# Variants of an antibody Fv against sulfurtransferase TusE

The target was the sulfurtransferase TusE from Pseudomonadota. All structures and outcomes here were predicted by computation, and none was tested experimentally.

Target sequence: MVIAENEGISLSPEHWEVVRFVRDFYLEFNTSPAIRMLVKAMANKFGEEKGNSRYLYRLFPKGPAKQATKIAGLPKPVKCI

Starting design: VH: QVQLVQSGAEVKKPGSSVKVSCKASGGSFRIYEISWVRQAPGQGLEYLGYILHVLGYERYNQKFKGRVTITADKSTSTAYMELSSLRSEDTAVYYCAREEYFEESGYQYIYWGQGTMVTVSS VL: DVVMTQSPLSLPVTLGQPASISCRSSQSIDEKYADNILYWFQQRPGQSPRRLIYKISNRDSGVPDRFSGSGSGTDFTLKISRVEAEDVGVYYCMQSTIDSWTFGQGTKLEIK

Predicted starting complex, target first:
Amino acid sequence: MVIAENEGISLSPEHWEVVRFVRDFYLEFNTSPAIRMLVKAMANKFGEEKGNSRYLYRLFPKGPAKQATKIAGLPKPVKCI
Amino acid sequence: QVQLVQSGAEVKKPGSSVKVSCKASGGSFRIYEISWVRQAPGQGLEYLGYILHVLGYERYNQKFKGRVTITADKSTSTAYMELSSLRSEDTAVYYCAREEYFEESGYQYIYWGQGTMVTVSS
Amino acid sequence: DVVMTQSPLSLPVTLGQPASISCRSSQSIDEKYADNILYWFQQRPGQSPRRLIYKISNRDSGVPDRFSGSGSGTDFTLKISRVEAEDVGVYYCMQSTIDSWTFGQGTKLEIK
């Protein structure tokens, strides 16, 4: 909640869906997803209506991968592992 | 350094199928994409589709209308492309290409296999 | 359904002279999102393609600085400031969307 306010985001259920997805991705693959990977992974799980950059940037204007990872309390991705 | 080694040339009859393999060696990462591209003699590059196997995620060029199937075997670091209902116009060199993602730059390395000649003749 | 259109398709050039290759996309490439990336590839005779340029204007490692890319929106250009014999081959632009790659038709560069 505090991190979300520092990012200027009022967390909706749609935001939490993405944040949980990023956390689950990290738990499975031991890395946070980069933006193009996040879009593909979201499209695979939730369909193209939610798996696209316009949807994700609307929720996270400063960068979906960056902001969702930060809100989830996860380290930044470095290289494809 | 990443190397992509493809299976050998094939000669096929119309109506049959071909399955080309692409084995990655080198590198130490677990998440990557394998894309497939073909090139008919004297022609340009044509995209077939790709797989991101760790997510069970694959996409295909609609031109092929389900004739192409792309799979991967994580345990052998090998991707496969199968093209069914072969026609003479499917005669081409088939390439695999591997993309790696770098978050900081958004940069993606692309490594190409050596190509596999598939000839479809009666 | 992106279409990439290159011109010219055949480009004979005198050694040491500049060359310019145009690529037009049927859909605008929006730099704001990471959805669409414009690439240029070189394919020398008998070889696999090699990436030259990514994200419109960034040279890949080991690509000579005589190669440059530019453009925005739907119109993009690859330039070679001084053509050398090793530059013979076919040049492709390619738009990478999230789920697909779309190649231009290719431009065959030859020394005349």
């Amino acid at each position: 909640m505090v991190i979300a306010e520092n990012e200027g985001i009022s967390l909706s259920p749609e935001h939490w869906e993405v944040v949980r997805f990023v956390r689950d991705f990290y738990l499975e693959f031991n890395t946070s997803p980069a933006i193009r990977m996040l879009v593909k992974a979201m499209a695979n799980k939730f369909g193209e209506e939610k798996g696209n950059s316009r949807y994700l940037y609307r929720l996270f204007p400063k960068g979906p991968a960056k902001q969702a990872t930060k809100i989830a309390g996860l380290p930044k991705p470095v290289k494809c592992i | 350094q990443v190397q992509l080694v493809q299976s050998g040339a094939e000669v096929k009859k119309p109506g049959s199928s071909v399955k080309v393999s692409c084995k990655a060696s080198g590198g130490s990462f677990r998440i990557y994409e394998i894309s497939w591209v073909r090139q008919a003699p004297g022609q340009g590059l044509e995209y077939l589709g790709y797989i991101l196997h760790v997510l069970g995620y694959e996409r295909y060029n609609q031109k092929f209308k389900g004739r192409v199937t792309i799979t991967a075997d994580k345990s052998t670091s090998t991707a496969y492309m199968e093209l069914s209902s072969l026609r003479s116009e499917d005669t081409a060199v088939y390439y695999c290409a591997r993309e790696e993602y770098f978050e900081e730059s958004g940069y993606q390395y692309i490594y190409w296999g050596q190509g596999t000649m598939v000839t479809v003749s009666s | 359904d992106v279409v990439m259109t290159q011109s010219p398709l055949s480009l004979p050039v005198t050694l040491g002279q500049p060359a310019s290759i145009s690529c037009r996309s049927s859909q605008s490439i929006d730099e704001k999102y990471a959805d669409n990336i414009l690439y240029w590839f070189q394919q020398r005779p008998g070889q696999s393609p090699r990436r030259l340029i990514y994200k419109i204007s960034n040279r890949d490692s080991g690509v000579p600085d005589r190669f440059s890319g530019s453009g925005s929106g739907t119109d993009f250009t690859l330039k070679i400031s001084r053509v050398e014999a090793e530059d013979v081959g076919v040049y492709y632009c390619m738009q990478s969307t999230i789920d697909s790659w779309t190649f231009g038709q290719g431009t065959k560069l030859e020394i005349k």

Residues are numbered sequentially along each chain, without an antibody numbering scheme.

In the starting model, heavy Ile31, Leu52, Val54 and Leu55 covered a hydrophobic patch that included target Phe25, Phe29 and Met37. Heavy Glu33 formed a salt bridge with target Lys40, and CDR-H3 reached target Ala34, Met37 and Lys79. The light chain gathered around target Arg36, with CDR-L1 extending to target Ser53 and Tyr57.

## 1. Heavy Tyr57Phe

Heavy Tyr57, in CDR-H2, lay against target Lys40 and Asn44. Removing its hydroxyl left predicted binding about the same, and the starting design remained the current lead. The phenylalanine still touched Asn44 while heavy Leu52 picked up Lys40, so the hydroxyl appeared dispensable.

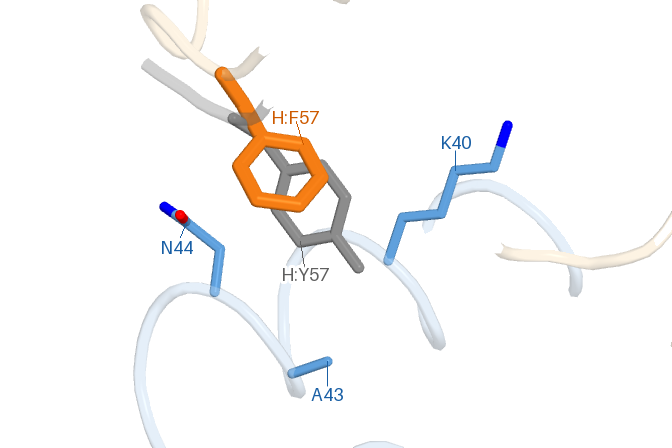
Heavy Tyr57Phe, with the old side chain in gray, the new one in orange, and target Lys40, Ala43 and Asn44 in blue. Throughout, dashed lines are the polar contacts of just the one model drawn; only those that persist from model to model count as bonds in the text.

## 2. Heavy Phe102Glu

Heavy Phe102, in CDR-H3, rested on target Lys79. With glutamate there, the modelled interface neither improved nor deteriorated, and the change was dropped. Glu102 met the same lysine without forming a salt bridge, which may be why the charge added little.

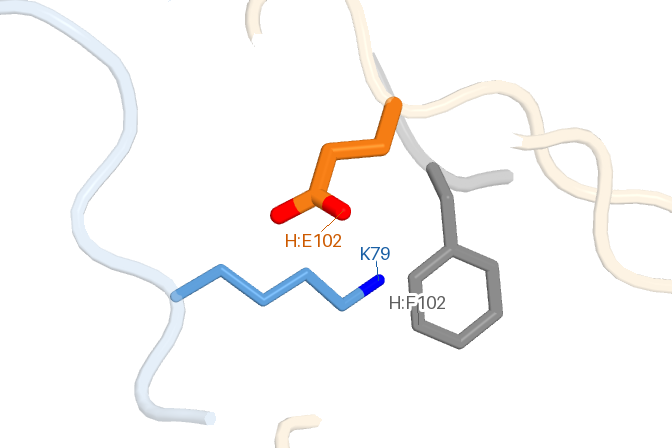
Heavy Phe102Glu beside target Lys79.

## 3. Heavy Tyr50Glu/Glu103Tyr

Heavy Tyr50 in CDR-H2 touched target Lys40, and heavy Glu103 in CDR-H3 touched target Ala34. The pair had little effect on predicted binding and was not kept. Glu50 formed a salt bridge with Lys40, while Tyr103 spread over target Ala65, Lys66, Thr69, Lys76 and Pro77. These contacts may only have compensated for those given up.

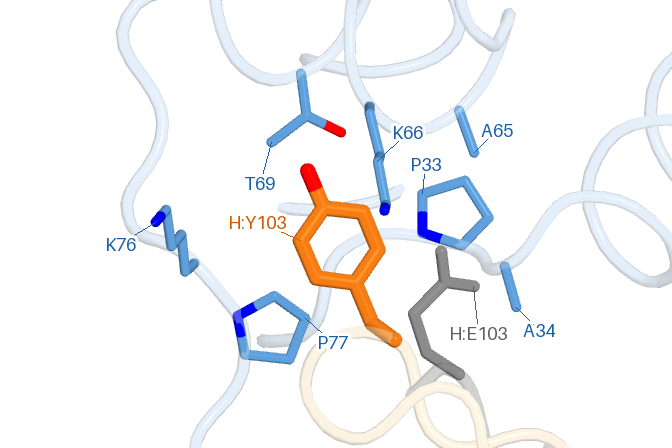
Heavy Glu103Tyr among target residues including Ala34, Lys66 and Pro77.

## 4. Heavy Tyr101Glu

Heavy Tyr101, in CDR-H3, leaned on target Met37. The change was predicted to boost binding, and this variant became the current lead. Glu101 settled against target Ala34 and Arg36 and hydrogen-bonded to the backbone of Arg36 and Met37. A carboxylate suits the exposed amide groups at the start of a helix, which probably explained the gain. Light Asp99 also lost an unfavorable approach to target Glu48.

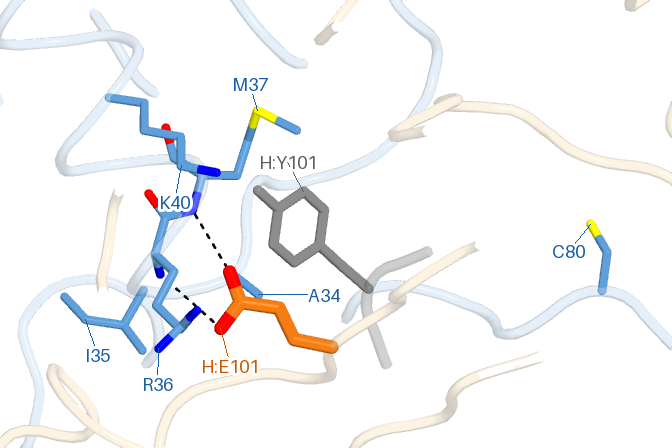
Heavy Tyr101Glu with target residues including Ala34, Arg36 and Met37.

## 5. Heavy Ser28Asn/Tyr32Phe

In CDR-H1, heavy Ser28 only grazed target Cys80, and heavy Tyr32 had no lasting target contact. The modelled interface improved, and both changes were carried forward. Asn28 sat more closely against Cys80, and heavy Glu103 gained a hydrogen bond to the backbone of target Ile35, although heavy Glu104 left target Gly63 and Pro64. A shift in the pose may have helped, but neither change could be credited alone.

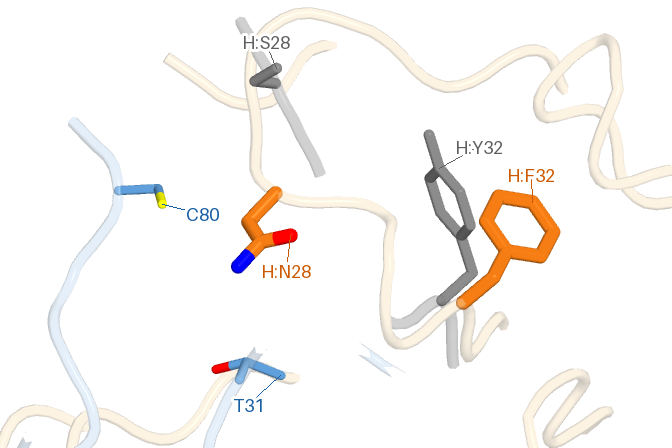
Heavy Ser28Asn/Tyr32Phe near target Thr31 and Cys80, with the old binder overlaid on the new pose.

## 6. Heavy Glu101His/Tyr107Gln

Heavy Glu101 held the backbone of target Arg36 and Met37, whereas heavy Tyr107, also in CDR-H3, had no regular target partner. Together the changes were predicted to impair binding and were discarded. His101 merely brushed target Ala34, Ile35 and Lys79, and Gln107 stayed off the target. Losing the backbone hydrogen bonds was the likeliest cause, though Gln107 may have contributed.

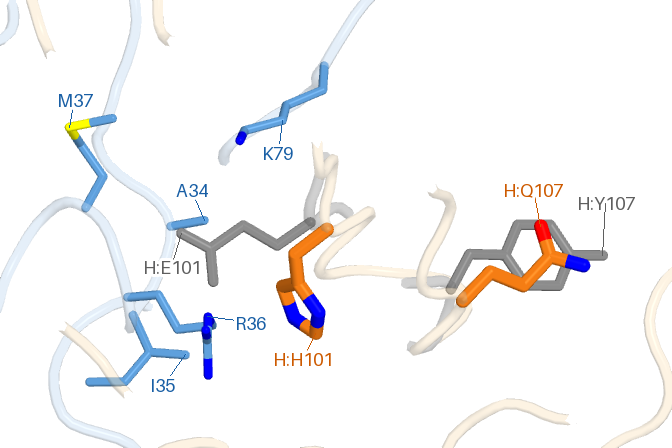
Heavy Glu101His/Tyr107Gln with target Ala34, Ile35, Arg36, Met37 and Lys79.

## 7. Light Tyr33Ile

In the current lead, light Tyr33 of CDR-L1 lay across target Ser53, Arg54 and Tyr57 and hydrogen-bonded to Arg54. Isoleucine was predicted to destabilize the complex, so tyrosine stayed. Ile33 still touched Ser53 and Arg54 but lost both the hydrogen bond and target Tyr57, suggesting that the longer aromatic side chain spanned this surface better.

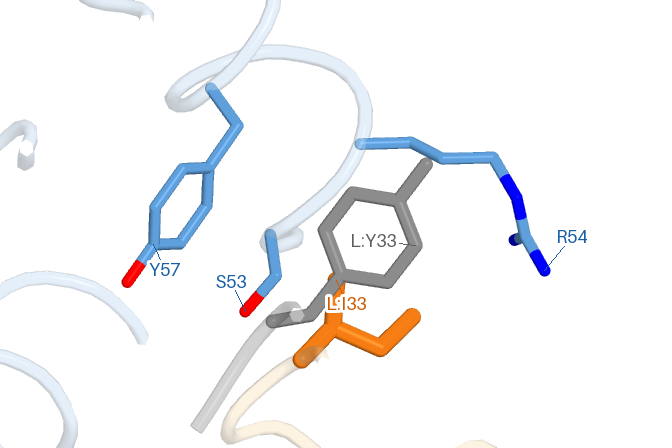
Light Tyr33Ile facing target Ser53, Arg54 and Tyr57.

## 8. Heavy Ile31Val

Heavy Ile31, in CDR-H1, contacted target Phe25, Thr31 and Met37. Predicted binding held steady with valine, and the current lead was retained. Val31 reached only Met37, so the extra methyl group of isoleucine seemed to matter little.

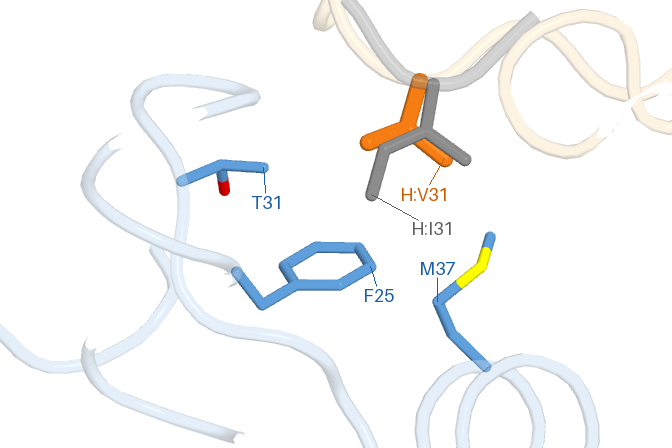
Heavy Ile31Val beside target Phe25, Thr31 and Met37.

## 9. Heavy Glu103Val

Heavy Glu103 now touched target Ala34, Ile35, Ala65, Lys66 and Pro77 and hydrogen-bonded to the Ile35 backbone. The modelled interface deteriorated with valine, which was set aside. Val103 retained only Ala34 and Pro77. Its short, branched side chain probably fitted the loop poorly, and no hydrogen bond replaced the lost one.

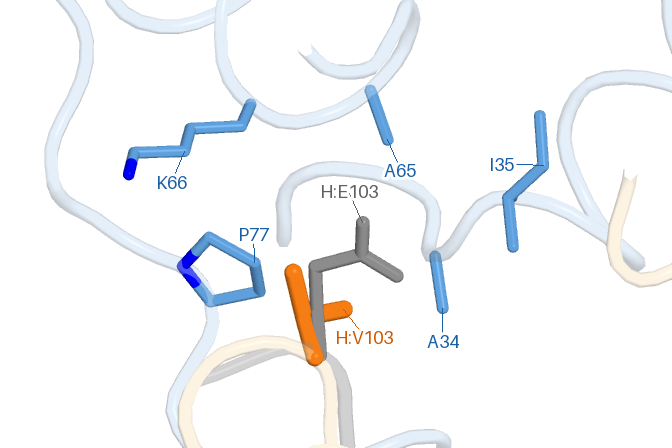
Heavy Glu103Val among target Ala34, Ile35, Ala65, Lys66 and Pro77.

## 10. Light Ser96Thr

Light Ser96, in CDR-L3, hydrogen-bonded to target Arg36 through both backbone and side chain. Threonine was predicted to diminish binding and was not adopted. Thr96 scarcely reached Arg36, and heavy Glu103 lost its hold on target Ala34 and Ile35. The added methyl group may have disturbed a close fit around the arginine.

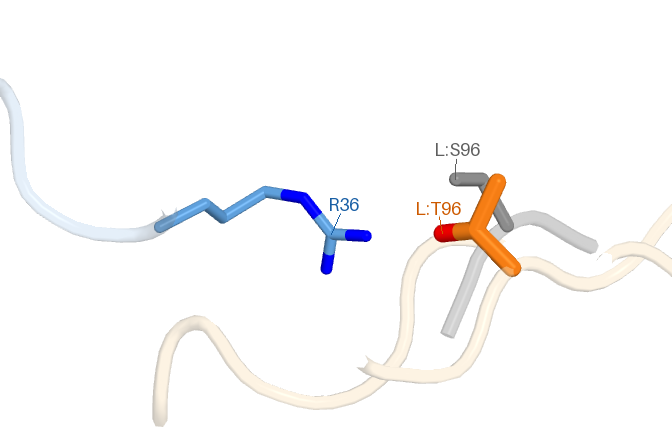
Light Ser96Thr next to target Arg36.

## 11. Light Asn36Glu

Light Asn36, in CDR-L1, made only glancing contact with target Arg36. The change was predicted to impair binding, and the current lead stood. Glu36 found no target partner despite the nearby positive charge. Heavy Glu103 lost its bond to target Ile35 while heavy Glu104 gained one to target Tyr57, hinting at an indirect effect through CDR-H3.

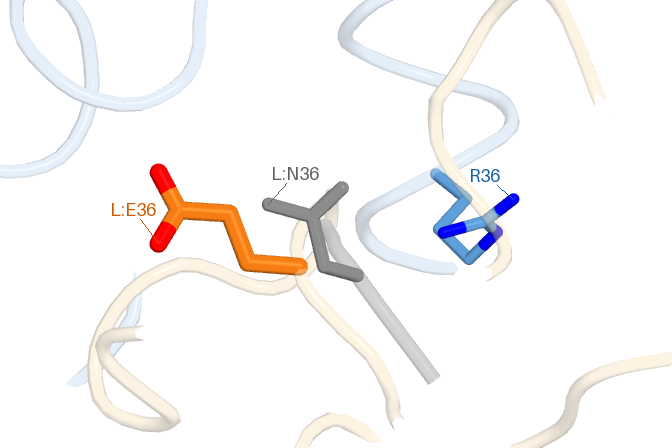
Light Asn36Glu with target Arg36.

## 12. Light Tyr33Val

Light Tyr33 bridged target Ser53, Arg54 and Tyr57. With valine in its place, the modelled interface deteriorated, and the change was dropped. Val33 kept Ser53 and Tyr57 but lost Arg54 entirely. Like isoleucine, it apparently lacked the reach and the hydroxyl to engage the whole patch.

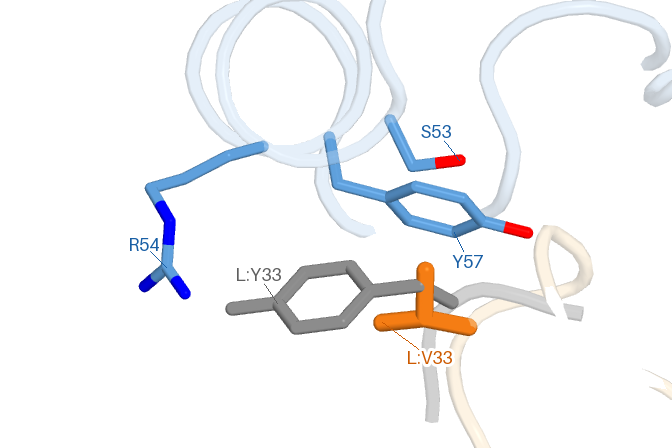
Light Tyr33Val facing target Ser53, Arg54 and Tyr57.

## 13. Heavy Glu104Asp

Heavy Glu104, in CDR-H3, rested against target Lys76. Shortening it made no clear difference to predicted binding, so glutamate remained. Asp104 preserved both the charge and the contact, which probably explained the tolerance.

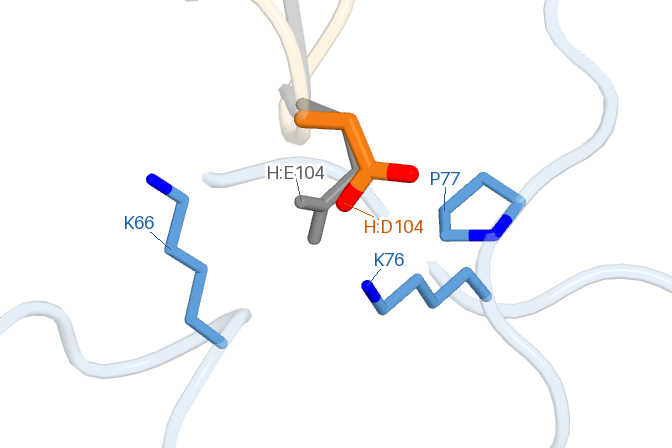
Heavy Glu104Asp near target Lys66, Lys76 and Pro77.

## 14. Heavy Glu103Pro/Glu104Gly

Heavy Glu103 bonded to the target Ile35 backbone and reached Ala34, Ala65, Lys66 and Pro77, while heavy Glu104 touched target Lys76. The pair was predicted to destabilize the complex and was discarded. Pro103 kept only Ala34 and Pro77, as valine had, and Gly104 came away from the target. Lost contacts, lost charge or an altered loop shape could each have contributed.

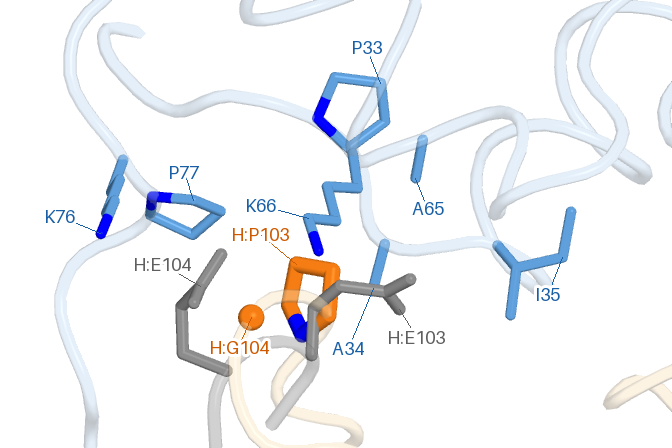
Heavy Glu103Pro/Glu104Gly with target residues including Ile35, Lys66, Lys76 and Pro77.

## 15. Heavy Glu33Gln/light Ala34Arg

Heavy Glu33 in CDR-H1 formed a salt bridge with target Lys40, and light Ala34 in CDR-L1 skimmed target Ile35, Arg36 and Tyr57. The predicted stability of the complex was essentially unchanged, and neither change was kept. Gln33 hydrogen-bonded to Lys40 and Arg34 lay against Ile35, perhaps together making up for the salt bridge.

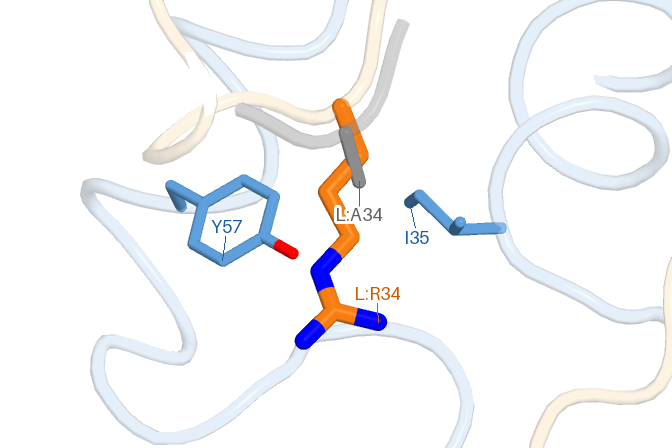
Light Ala34Arg beside target Ile35 and Tyr57.

## 16. Heavy Tyr57Arg/Tyr107Pro

Heavy Tyr57 touched target Asn44, while heavy Tyr107 made no consistent target contact. The changes were predicted to improve binding, and both entered the current lead. Arg57 ran along target Lys40 and hydrogen-bonded to Asn44, and Pro107 met target Arg36. Heavy Arg30 also gained a salt bridge with target Glu28. Arginine's long, hydrogen-donating side chain and a stiffer CDR-H3 were both plausible causes, but their effects were not separated.

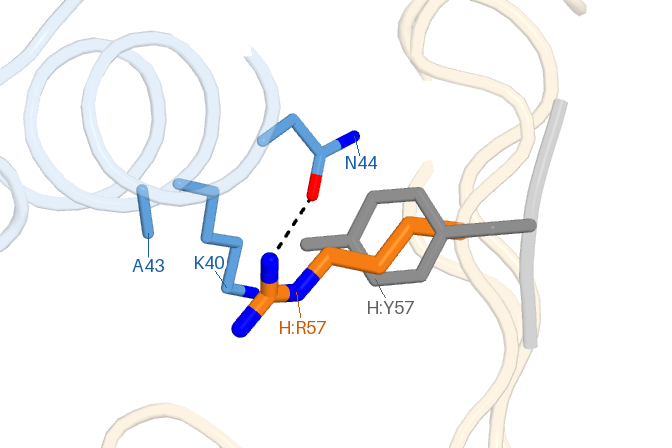
Heavy Tyr57Arg with target Lys40, Ala43 and Asn44.

## 17. Heavy Glu100Asp/Glu103Gly

In CDR-H3, heavy Glu100 had no persistent target contact. Heavy Glu103 touched target Lys66 and Pro77 and bonded to target Ile35 backbone to backbone. Predicted binding stayed level, and the current lead was retained. Gly103 made a backbone hydrogen bond with target Ser32 instead, while heavy Glu99 lost a salt bridge with target Arg36. In this setting, the backbone at position 103 may have mattered more than the side chain.

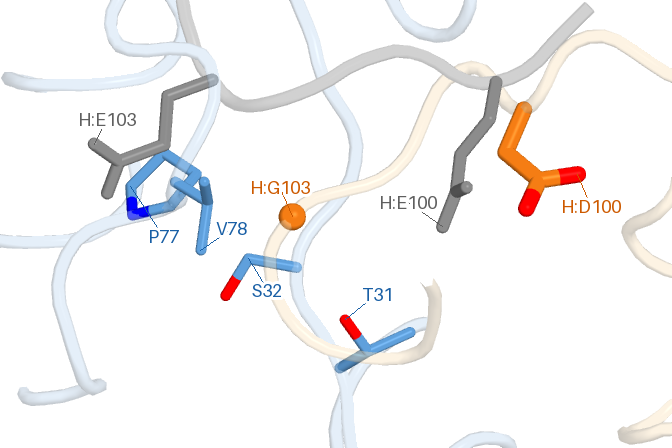
Heavy Glu100Asp/Glu103Gly near target Thr31, Ser32, Pro77 and Val78, with the old binder overlaid on the new pose.

## 18. Heavy Phe102Asp/Pro107Thr

Heavy Phe102 lightly brushed target Ala34 and Pro77, and heavy Pro107 rested on target Arg36. This pair was predicted to diminish binding and was not carried forward. Neither new residue held a target contact, and the salt bridge from heavy Arg30 to target Glu28 disappeared. Because position 102 had earlier tolerated glutamate, losing the proline seemed the likelier cause, though this was not isolated.

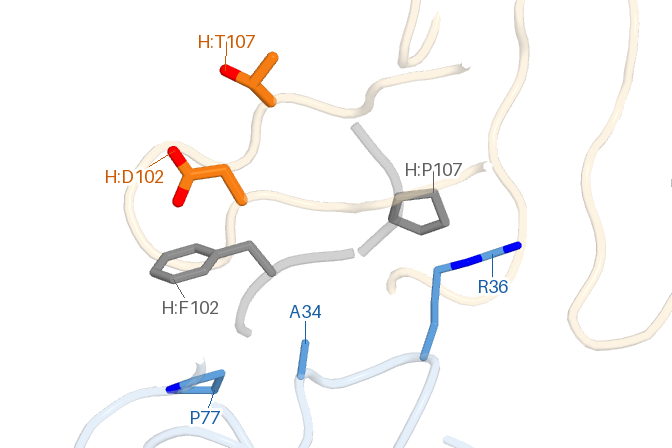
Heavy Phe102Asp/Pro107Thr with target Ala34, Arg36 and Pro77.

## The resulting design and the target's preferences

The best design came from trial 16 and carried heavy Ser28Asn/Tyr32Phe/Tyr57Arg/Tyr101Glu/Tyr107Pro with an unchanged light chain. Together these changes were predicted to improve binding greatly over the start, and the interface was modelled with confidence.

Final design: VH: QVQLVQSGAEVKKPGSSVKVSCKASGGNFRIFEISWVRQAPGQGLEYLGYILHVLGRERYNQKFKGRVTITADKSTSTAYMELSSLRSEDTAVYYCAREEEFEESGPQYIYWGQGTMVTVSS VL: DVVMTQSPLSLPVTLGQPASISCRSSQSIDEKYADNILYWFQQRPGQSPRRLIYKISNRDSGVPDRFSGSGSGTDFTLKISRVEAEDVGVYYCMQSTIDSWTFGQGTKLEIK

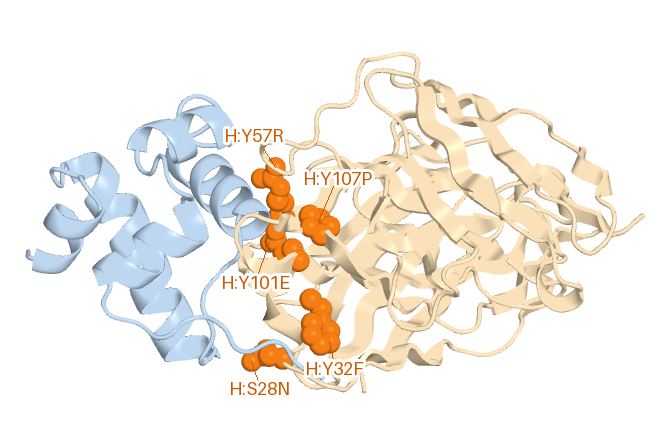
The final complex, with the target in pale blue, the binder in pale orange and side chains that differ from the start as orange spheres.

The predictions favored a binder that enclosed target Arg36 with both chains. Glutamate at heavy 101, bonded to the backbone of target Arg36 and Met37, was the only gain traced to a single change. Heavy Glu99 supplied a salt bridge to the arginine, heavy Pro107 and light Ile98 flanked it, and light Ala34, Asp35, Ser96 and Thr97 hydrogen-bonded to it. The small serine was preferred over threonine at light 96, and tyrosine over aliphatic residues at light 33.

Elsewhere, the favored design covered the patch around target Phe29 and Met37 with hydrophobic heavy Ile31, Leu52, Val54 and Leu55. Polar pairs bordered it: heavy Arg30 with target Glu28, heavy Glu33 with target Lys40, and heavy Arg57 with target Asn44. Heavy Asn28/Phe32 and Arg57/Pro107 were supported only as pairs.

The predictions argued against isoleucine or valine at light 33, glutamate at light 36, threonine at light 96, and the paired changes that removed heavy Glu101 or Pro107. At heavy 103, variants containing tyrosine or glycine were tolerated while those containing valine or proline were disfavored, which suggested avoiding residues that restrict the backbone there.